# Side-chain substitutions in a minibinder directed at NifZ

The site considered here, on the nitrogen fixation protein NifZ from Pseudomonadota, posed a mixed chemical problem. Its strands exposed both nonpolar side chains and backbone groups able to form hydrogen bonds, while charged residues lay among them and in the adjoining loops. A binder had to cover the nonpolar surface without burying polar groups that lacked a partner.

Target sequence: MESRWDFGAAVRVVRNVRNDGTYPGMDTGMLLVRRGSVGTVVDIGTFLQDQIIYSVHFLDIDRIVGCREEELIDIADEWTPSRFETRERVAVTAALSVGGEVLVPRGAMGEILKVIRDDRAGVLYHVHFDCLPGRPLGVPEASLRPLVRYGEEAIDG

Starting binder sequence: MRKIKRFLSVYDFKTGDSIFFFADNEEELKEFGKEYIKYLKEKYPDFEELLKNLVFDFIKIED

This is the structural model for those sequences.
């Protein structure tokens, strides 16, 4: 068997994994594990056609989630992720002025349209804010926070 | 990142592409914008049509 990882390997998931309806006890479409999460391989499955599926135990949320090989990297690999992916909903953590006028208030919500990597500044995003229809704005990653559908922020609130 | 407080975003709404310029003050950002326009004028025969698709946003993060 030519699996990239063995039982007990520490891995990081690089995409959000949502319930397609097969994970019991959760509604279809709910987020099972957020990208960037670290887990341990606890089982390895092989589909006869084309893919190895890893069962990965994510301790911080106490779930075992099936992940495809291409959805995982070794924990030692460089992870230079965007915190967010396209279509993800976010909120800005500070007001944004454009040309001296505040167009986007602190806390405004929007949708990620594009992930932009700048060699010097890191990750930025084009965000389509609900309050600014039709006019995406560039926003540095540090000025955004997730709108959490599961996890610590919802639990803390 | 606390050190990104101001930047110029040049967005091409026809292609969806962006270029960003970073500086500590608005005057430097304006100079970057002028230099970029000059670059586009020198590089592209259809500069005037290209310019019509560009949005220059001088963005400040108000924290």
């Amino acid at each position: 068997m030519e699996s990239r990882w063995d039982f007990g390997a520490a891995v990081r998931v690089v995409r959000n994994v949502r319930n397609d309806g097969t994970y019991p006890g959760m509604d279809t479409g709910m987020l099972l594990v957020r990208r960037g999460s670290v887990g341990t391989v606890v089982d390895i499955g092989t589909f006869l056609q084309d893919q190895i599926i890893y069962s990965v135990h994510f301790l911080d949320i106490d779930r075992i989630v099936g992940c495809r090989e291409e959805e995982l990297i070794d924990i030692a690999d460089e992870w230079t992720p965007s915190r967010f992916e396209t279509r993800e909903r976010v909120a800005v953590t500070a007001a944004l002025s454009v040309g001296g006028e505040v167009l986007v208030p602190r806390g405004a919500m929007g949708e990620i349209l594009k992930v932009i990597r700048d060699d010097r500044a890191g990750v930025l995003y084009h965000v389509h804010f609900d309050c600014l229809p039709g006019r995406p704005l560039g926003v540095p990653e540090a000025s955004l926070r997730p709108l959490v559908r599961y996890g610590e922020e919802a639990i803390d609130g | 990142m606390r050190k990104i407080k101001r930047f110029l975003s040049v967005y091409d709404f026809k292609t969806g592409d962006s270029i960003f310029f970073f500086a500590d003050n608005e005057e430097e950002l304006k100079e970057f914008g002028k230099e970029y326009i000059k670059y586009l004028k020198e590089k592209y025969p259809d500069f005037e049509e290209l310019l019509k698709n560009l949005v220059f946003d001088f963005i400040k993060i108000e924290d």

All structures and binding outcomes described here were computed predictions, not measurements. Positions 1 to 63 refer to the binder, and every higher number refers to the target.

In the starting model, the binder's first strand placed F7 and Y11 against the target. Its second strand contributed polar contacts through G16, D17 and S18, and aromatic contacts through F20 and F22. The segment from D57 to E62, mostly the third strand, ran alongside target A95 to G99. Each variant was compared with the parent sequence, meaning the best design at that point.

## 1. I59T

In summary, I59T was a predicted setback, and the parent sequence was kept. In the third strand, I59 had only grazed target S97, V98, L137 and G138, and threonine made similarly faint contact with L96, S97 and V98. These marginal contacts explained little, although a smaller, more polar side chain may have been less suited to the nonpolar surroundings of V98 and L137.

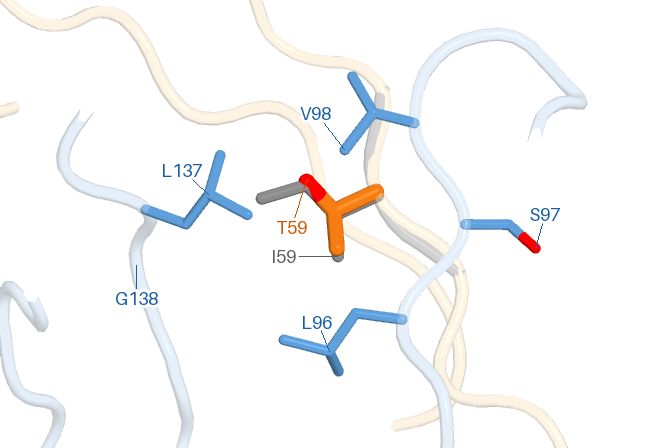
I59T, with the old side chain in gray, the new one in orange, and target L96, S97, V98, L137 and G138 in blue. Throughout, dashed lines are the polar contacts of just the one model drawn; some don't hold up in repeat predictions, and the text doesn't count them.

## 2. M1L+S9Q+D17N

With M1L+S9Q+D17N made, binding was predicted to be better, and this variant became the parent sequence. Neither M1 nor S9 had engaged the target consistently. L1 now rested on target A121, while Q9 in the first strand lay against L137 and hydrogen-bonded to the backbone of P136 and G138. In the second strand, N17 replaced a salt bridge to target K114 with a hydrogen bond, and the bond from the binder's G16 backbone to K114 disappeared. Glutamine's longer reach was a plausible source of the gain, but the mutations were not separated.

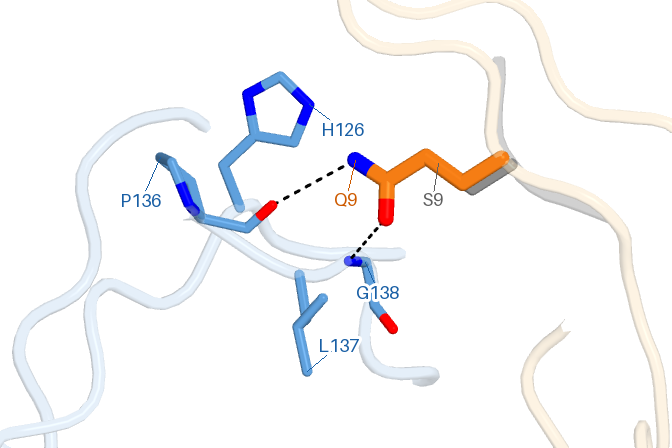
S9Q beside target H126, P136, L137 and G138.

## 3. L1K

The computed result for L1K was essentially unaltered binding, and leucine was retained. Lysine gave up the N-terminal contact with target A121 and found no lasting replacement, which suggested that this contact contributed little.

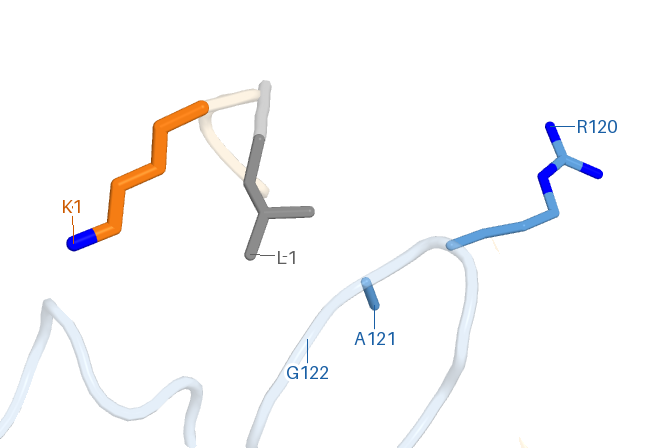
L1K beside target R120, A121 and G122.

## 4. N17Y+F22L+D57Q

Applied to this binder, N17Y+F22L+D57Q yielded a far looser binder in the prediction and was discarded. Y17 lost the hydrogen bond to target K114 and merely brushed K114 and H126. In the same strand, F22 had covered target D118, A121 and L124, whereas L22 met R120 and A121. In the third strand, Q57 exchanged the salt bridge to target R135 and the contact with V98 for hydrogen bonds to R135 and the P136 backbone. Losing the charge pair may have been costly, though any of the mutations could have contributed.

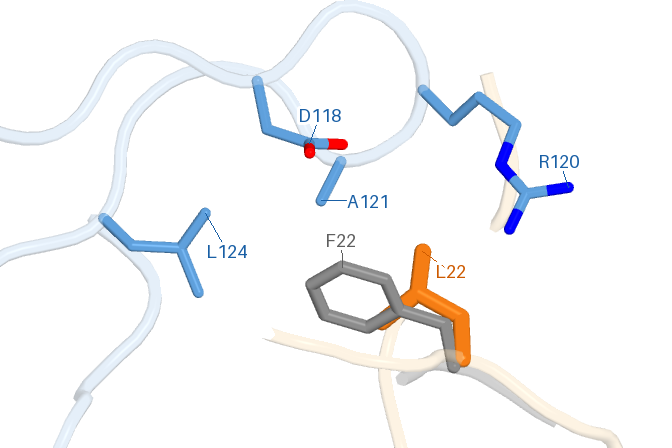
F22L with target D118, R120, A121 and L124.

## 5. D57M+I59V+E62D

The predicted verdict on D57M+I59V+E62D was strongly detrimental, and the parent sequence stood. The variant could not be placed reliably on the target, so its contacts were unknown. In the parent sequence, D57 had paired with target R135, I59 had touched L137, and the loop residue E62 had hydrogen-bonded to A95 and S97. Removing one charge and shortening two side chains may together have undermined this edge of the interface.

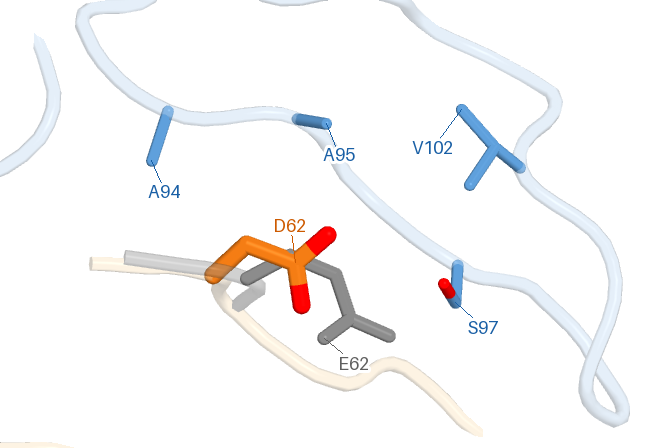
E62D, with the variant laid onto the earlier design's pose, beside target A94, A95, S97 and V102.

## 6. I4T+Y11W+S18Y

When I4T+Y11W+S18Y went ahead, the parent sequence remained the better predicted binder. In the N-terminal loop, T4 scarcely reached target A121 and P140, on which I4 had rested. W11 kept tyrosine's contacts with target H126 and P136 and added G134. Y18 lay against target K114 and I116 but lacked serine's hydrogen bond to H126. The bond from binder N17 to K114 and the contact of binder I61 with L96 also vanished. The larger rings apparently did not offset these losses.

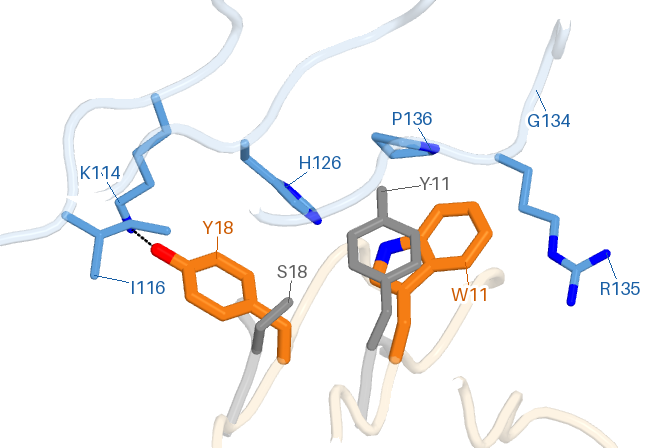
Y11W and S18Y among target K114, I116, H126, G134, R135 and P136.

## 7. K60R

K60R amounted to a neutral change in predicted binding and was not adopted. Both residues formed the same backbone-to-backbone hydrogen bond from the third strand to target S97, an interaction that did not involve the side chain.

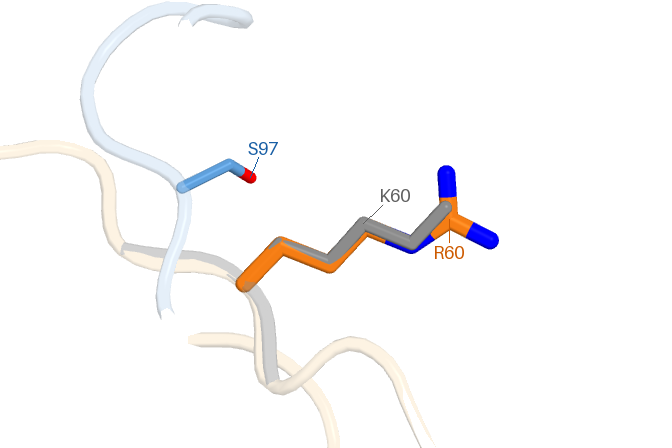
K60R next to target S97.

## 8. F7I

With F7I in place, binding was expected to be comparable, and F7 stayed. The phenyl ring had covered target G138 and P140, while isoleucine reached only P140. A smaller nonpolar group seemed sufficient at this first-strand position.

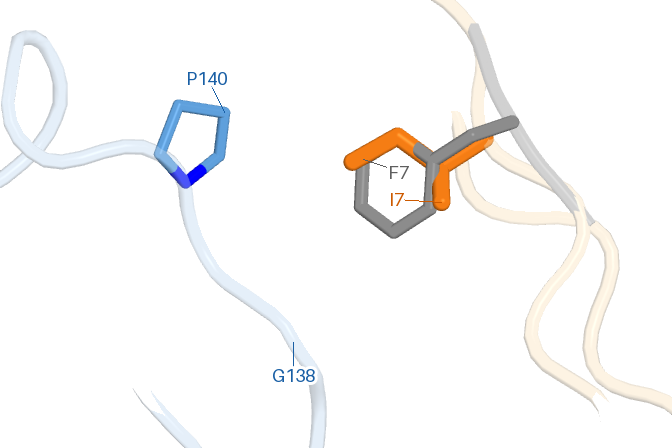
F7I beside target G138 and P140.

## 9. F58K

Computation gave about the same binding for F58K, leaving the parent sequence unchanged. The main-chain hydrogen bond to target G99 survived the exchange of an aromatic ring for a charged side chain. Like position 60, position 58 appeared to act through its backbone.

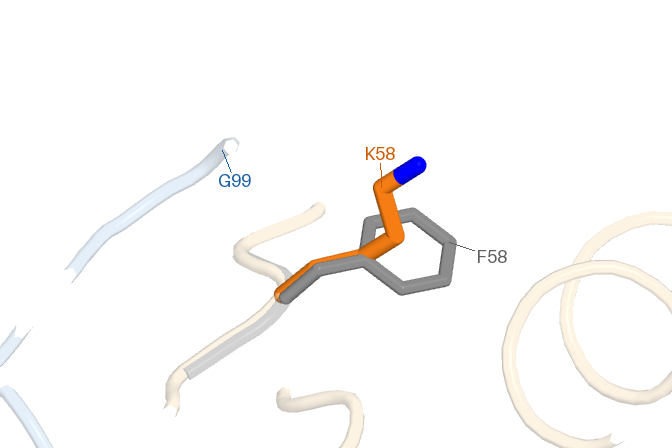
F58K next to target G99.

## 10. F22Y

F22Y yielded a tighter binder in the prediction and was carried forward. Tyrosine preserved the contacts with target D118 and A121, exchanged L124 for R120, and added a hydrogen bond to D118. Because only a hydroxyl group had been added, the likely explanation was that it gave the acidic loop residue a polar partner while the ring continued to cover the surface.

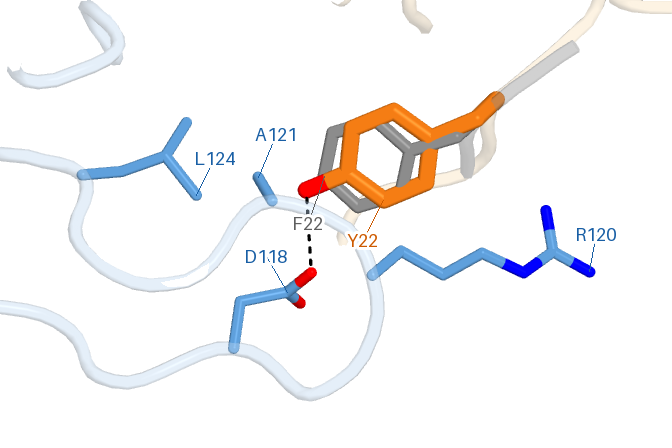
F22Y with target D118, R120, A121 and L124.

## 11. F7Y+F58Y+K60E

F7Y+F58Y+K60E was judged inconsequential for predicted binding and was set aside. Y7 traded nonpolar contact with target G138 and P140 for a hydrogen bond to the G138 backbone, and binder D57 gained contact with L137. Y58 and E60 maintained the main-chain bonds to target G99 and S97. Tolerance of a charge reversal at position 60 was consistent with a backbone role.

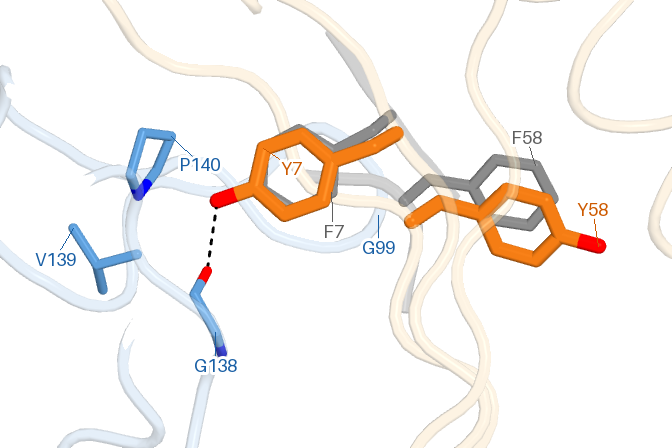
F7Y and F58Y with target G99, G138, V139 and P140.

## 12. L1K+I19T+K60E

With L1K+I19T+K60E introduced, the parent sequence was matched in predicted binding but not replaced. Position 1 had no persistent target contact in either model, nor did position 19 in the second strand. E60 again held the backbone bond to target S97, so the mutations left the modelled contacts intact.

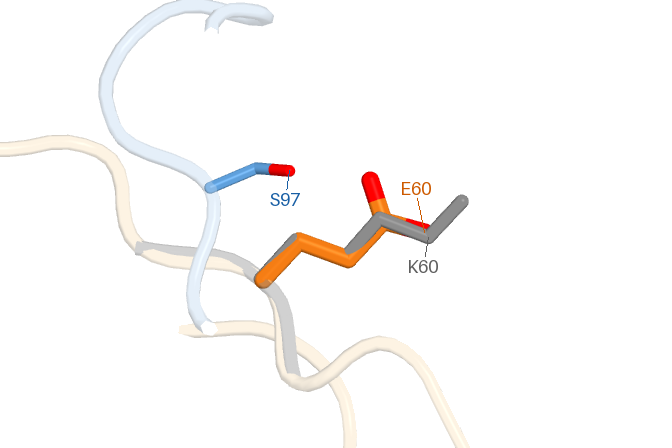
K60E next to target S97.

## 13. I4P

I4P represented a setback in predicted binding, and the variant was dropped. Proline sat against target A121 just as isoleucine had, so the contacts did not explain the result. Proline restricts backbone geometry, which may have been unfavorable in the N-terminal loop as it then stood.

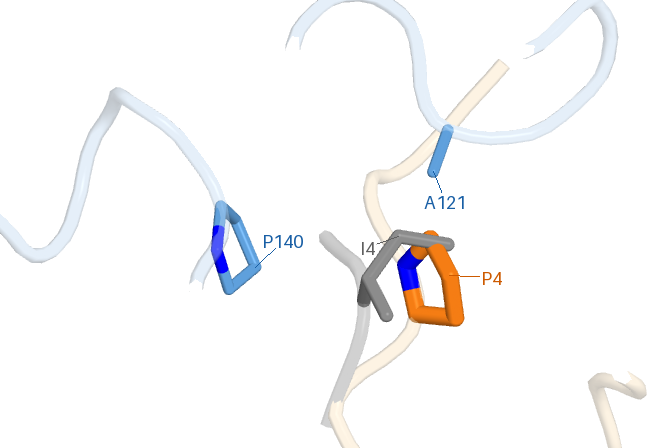
I4P beside target A121 and P140.

## 14. R2I+I4P+F7Y

When R2I+I4P+F7Y was made, binding was expected to be better, and all three mutations entered the parent sequence. R2 had made no stable contact, but I2 lay against target R120 and A121 and formed a backbone-to-backbone hydrogen bond with R120. P4 touched target P140 as well as A121. Y7 gave up P140, stayed against G138 and hydrogen-bonded to its backbone. Elsewhere, binder L1 gained contact with G122 and D57 with L137, while E62 lost its packing against S97.

I4P had been unfavorable alone, and F7Y had appeared in a neutral variant, so context evidently mattered. I2 and P4 may jointly have settled the binder's loop against the target's, but no single mutation could be credited.

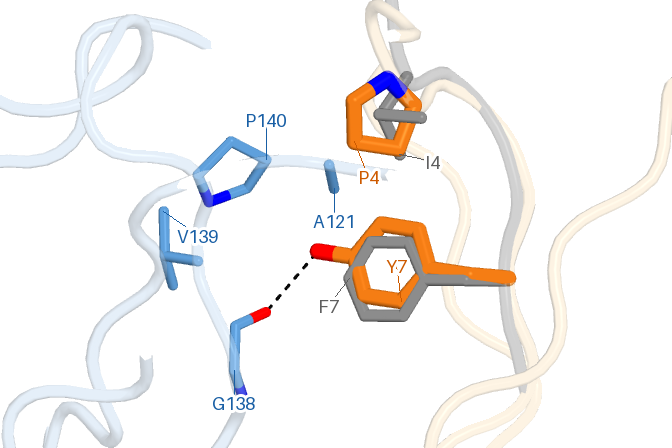
F7Y and I4P with target A121, G138, V139 and P140.

## 15. L1F+N17E+F58V

Binding computed for L1F+N17E+F58V was effectively unaltered, and the variant was not kept. F1 spread across target D119 to G122, where leucine had met only G122. E17 turned the hydrogen bond with target K114 into a salt bridge, V58 kept the backbone bond to G99, and binder D57 lost contact with L137. The added interactions brought no net benefit, perhaps because contacts at a flexible terminus or with a solvated lysine are worth little.

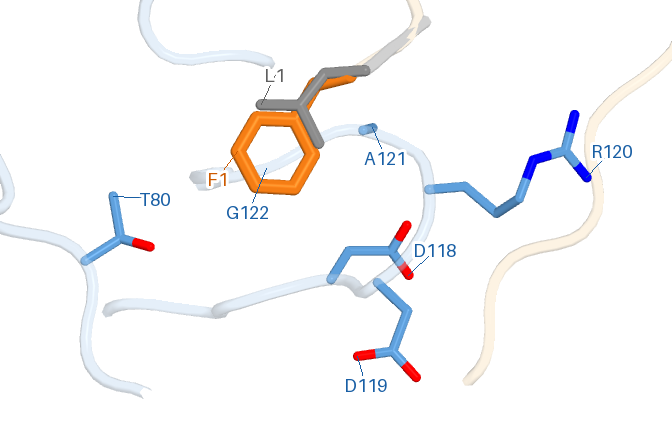
L1F beside target T80 and D118 to G122.

## 16. Y7M+F58E+I59N

Applying Y7M+F58E+I59N gave a far looser predicted binder, and the parent sequence was retained. No dependable bound arrangement emerged, so only the former contacts could be examined. Methionine lacked the hydroxyl of Y7, which had bonded to target G138, and asparagine put a polar amide where I59 had met L137. Position 58 had tolerated several residues, making the other two mutations likelier causes, although an effect of E58 was not excluded.

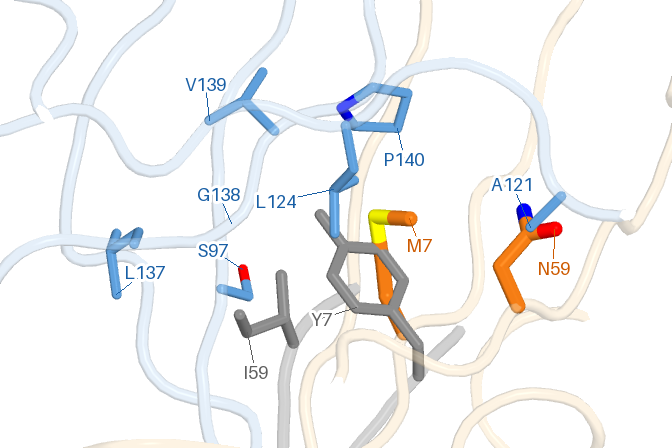
Y7M and I59N with target S97, A121, L124 and L137 to P140.

## 17. F20I

The computed verdict on F20I was inconsequential, and F20 remained. In the second strand, the ring had rested on target I116 and G138, whereas isoleucine only skimmed L124. Binder F13 meanwhile gained contacts with target G134 and P136, which may have compensated.

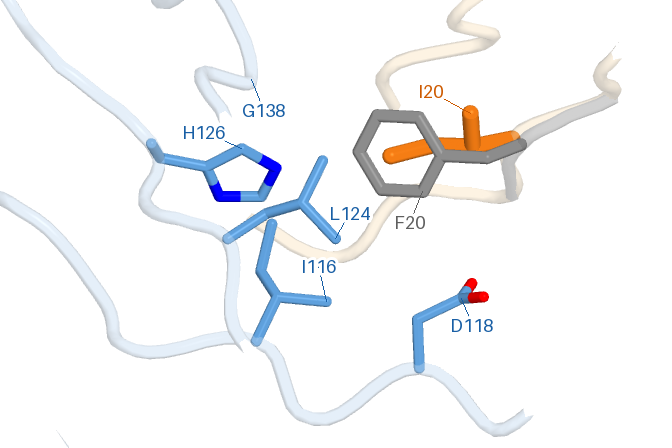
F20I among target I116, D118, L124, H126 and G138.

## 18. Y11L+F20S+I59L

Against Y11L+F20S+I59L, the parent sequence was predicted to be the better binder and was kept. L11 held on to target P136 but lost H126. S20 gave up target I116 and G138 for a glancing contact with D118, while L59 touched V98 in addition to L137. Reduced coverage after the removal of two aromatic rings was a reasonable explanation, though the individual effects were unresolved.

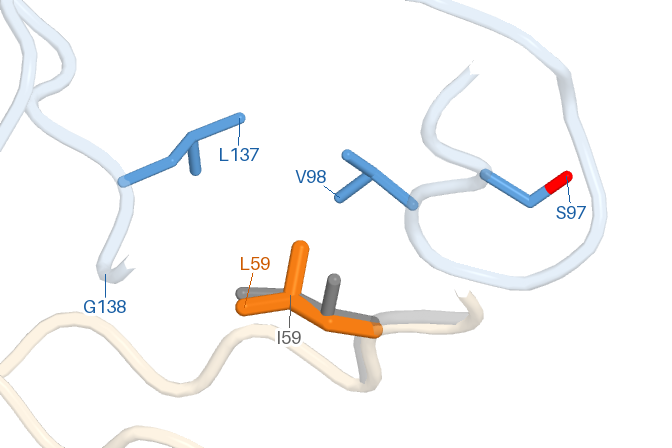
I59L beside target S97, V98, L137 and G138.

## 19. D57L

D57L was, in sum, a large predicted setback and was rejected. Leucine retained contact with target L137 but lost both V98 and the salt bridge to R135. This single mutation isolated the importance of D57 and agreed with the large losses in the variants containing Q57 and M57. All three replacements removed the negative charge, pointing to the pairing with R135 as the probable cause.

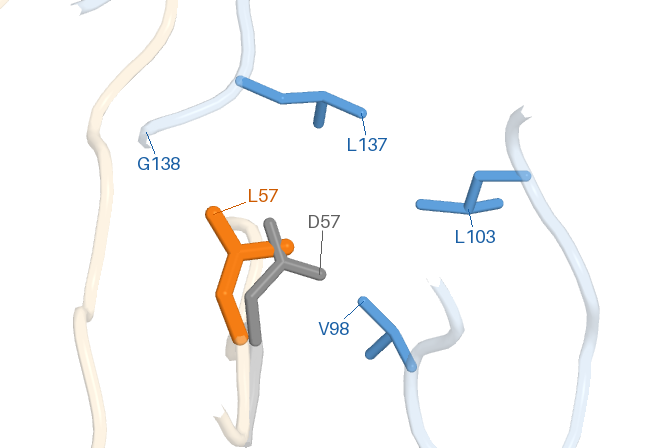
D57L, with the old binder laid onto the new pose, beside target V98, L103, L137 and G138.

## Final design and preferences of the site

The best design was variant 14, which carried M1L+R2I+I4P+F7Y+S9Q+D17N+F22Y. It was predicted to bind far better than the starting design, and its interface was modelled with confidence.

Final binder sequence: LIKPKRYLQVYDFKTGNSIFFYADNEEELKEFGKEYIKYLKEKYPDFEELLKNLVFDFIKIED

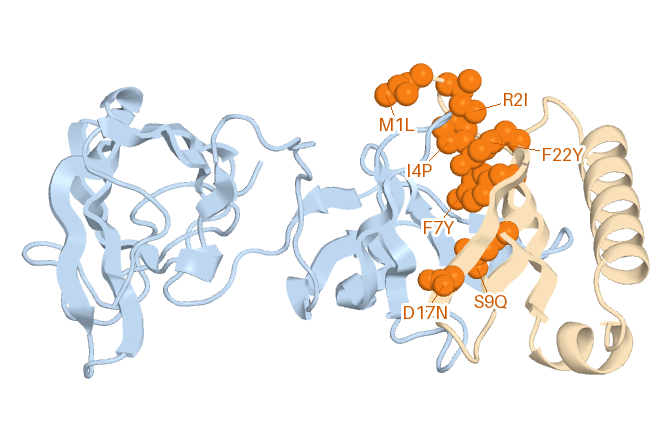
The final complex, with the target in pale blue, the binder in pale orange, and side chains that differ from the start as orange spheres.

The predictions favored an aspartate at binder position 57, opposite target R135, and a tyrosine at position 22, able to cover the target loop and hydrogen-bond to D118. They also preferred isoleucine to threonine at position 59, near target L137. Each of these preferences was supported by a single mutation. Positions 58, 60 and 62 supplied backbone pairing with target G99, S97 and A95, and the first two accepted varied side chains.

Evidence from combined mutations favored Q9, reaching the backbone of target P136 and G138, and the grouping of I2, P4 and Y7, spanning target R120, A121, G138 and P140. Position 1 was permissive, position 17 accepted an amide or an acid facing target K114, and positions 7 and 20 tolerated isoleucine.

The predictions argued against removing the charge at position 57, making position 59 polar, or introducing P4 without its accompanying mutations. With less certainty, they also disfavored bulky rings at positions 17 and 18, and the joint loss of the aromatic side chains at positions 11 and 20.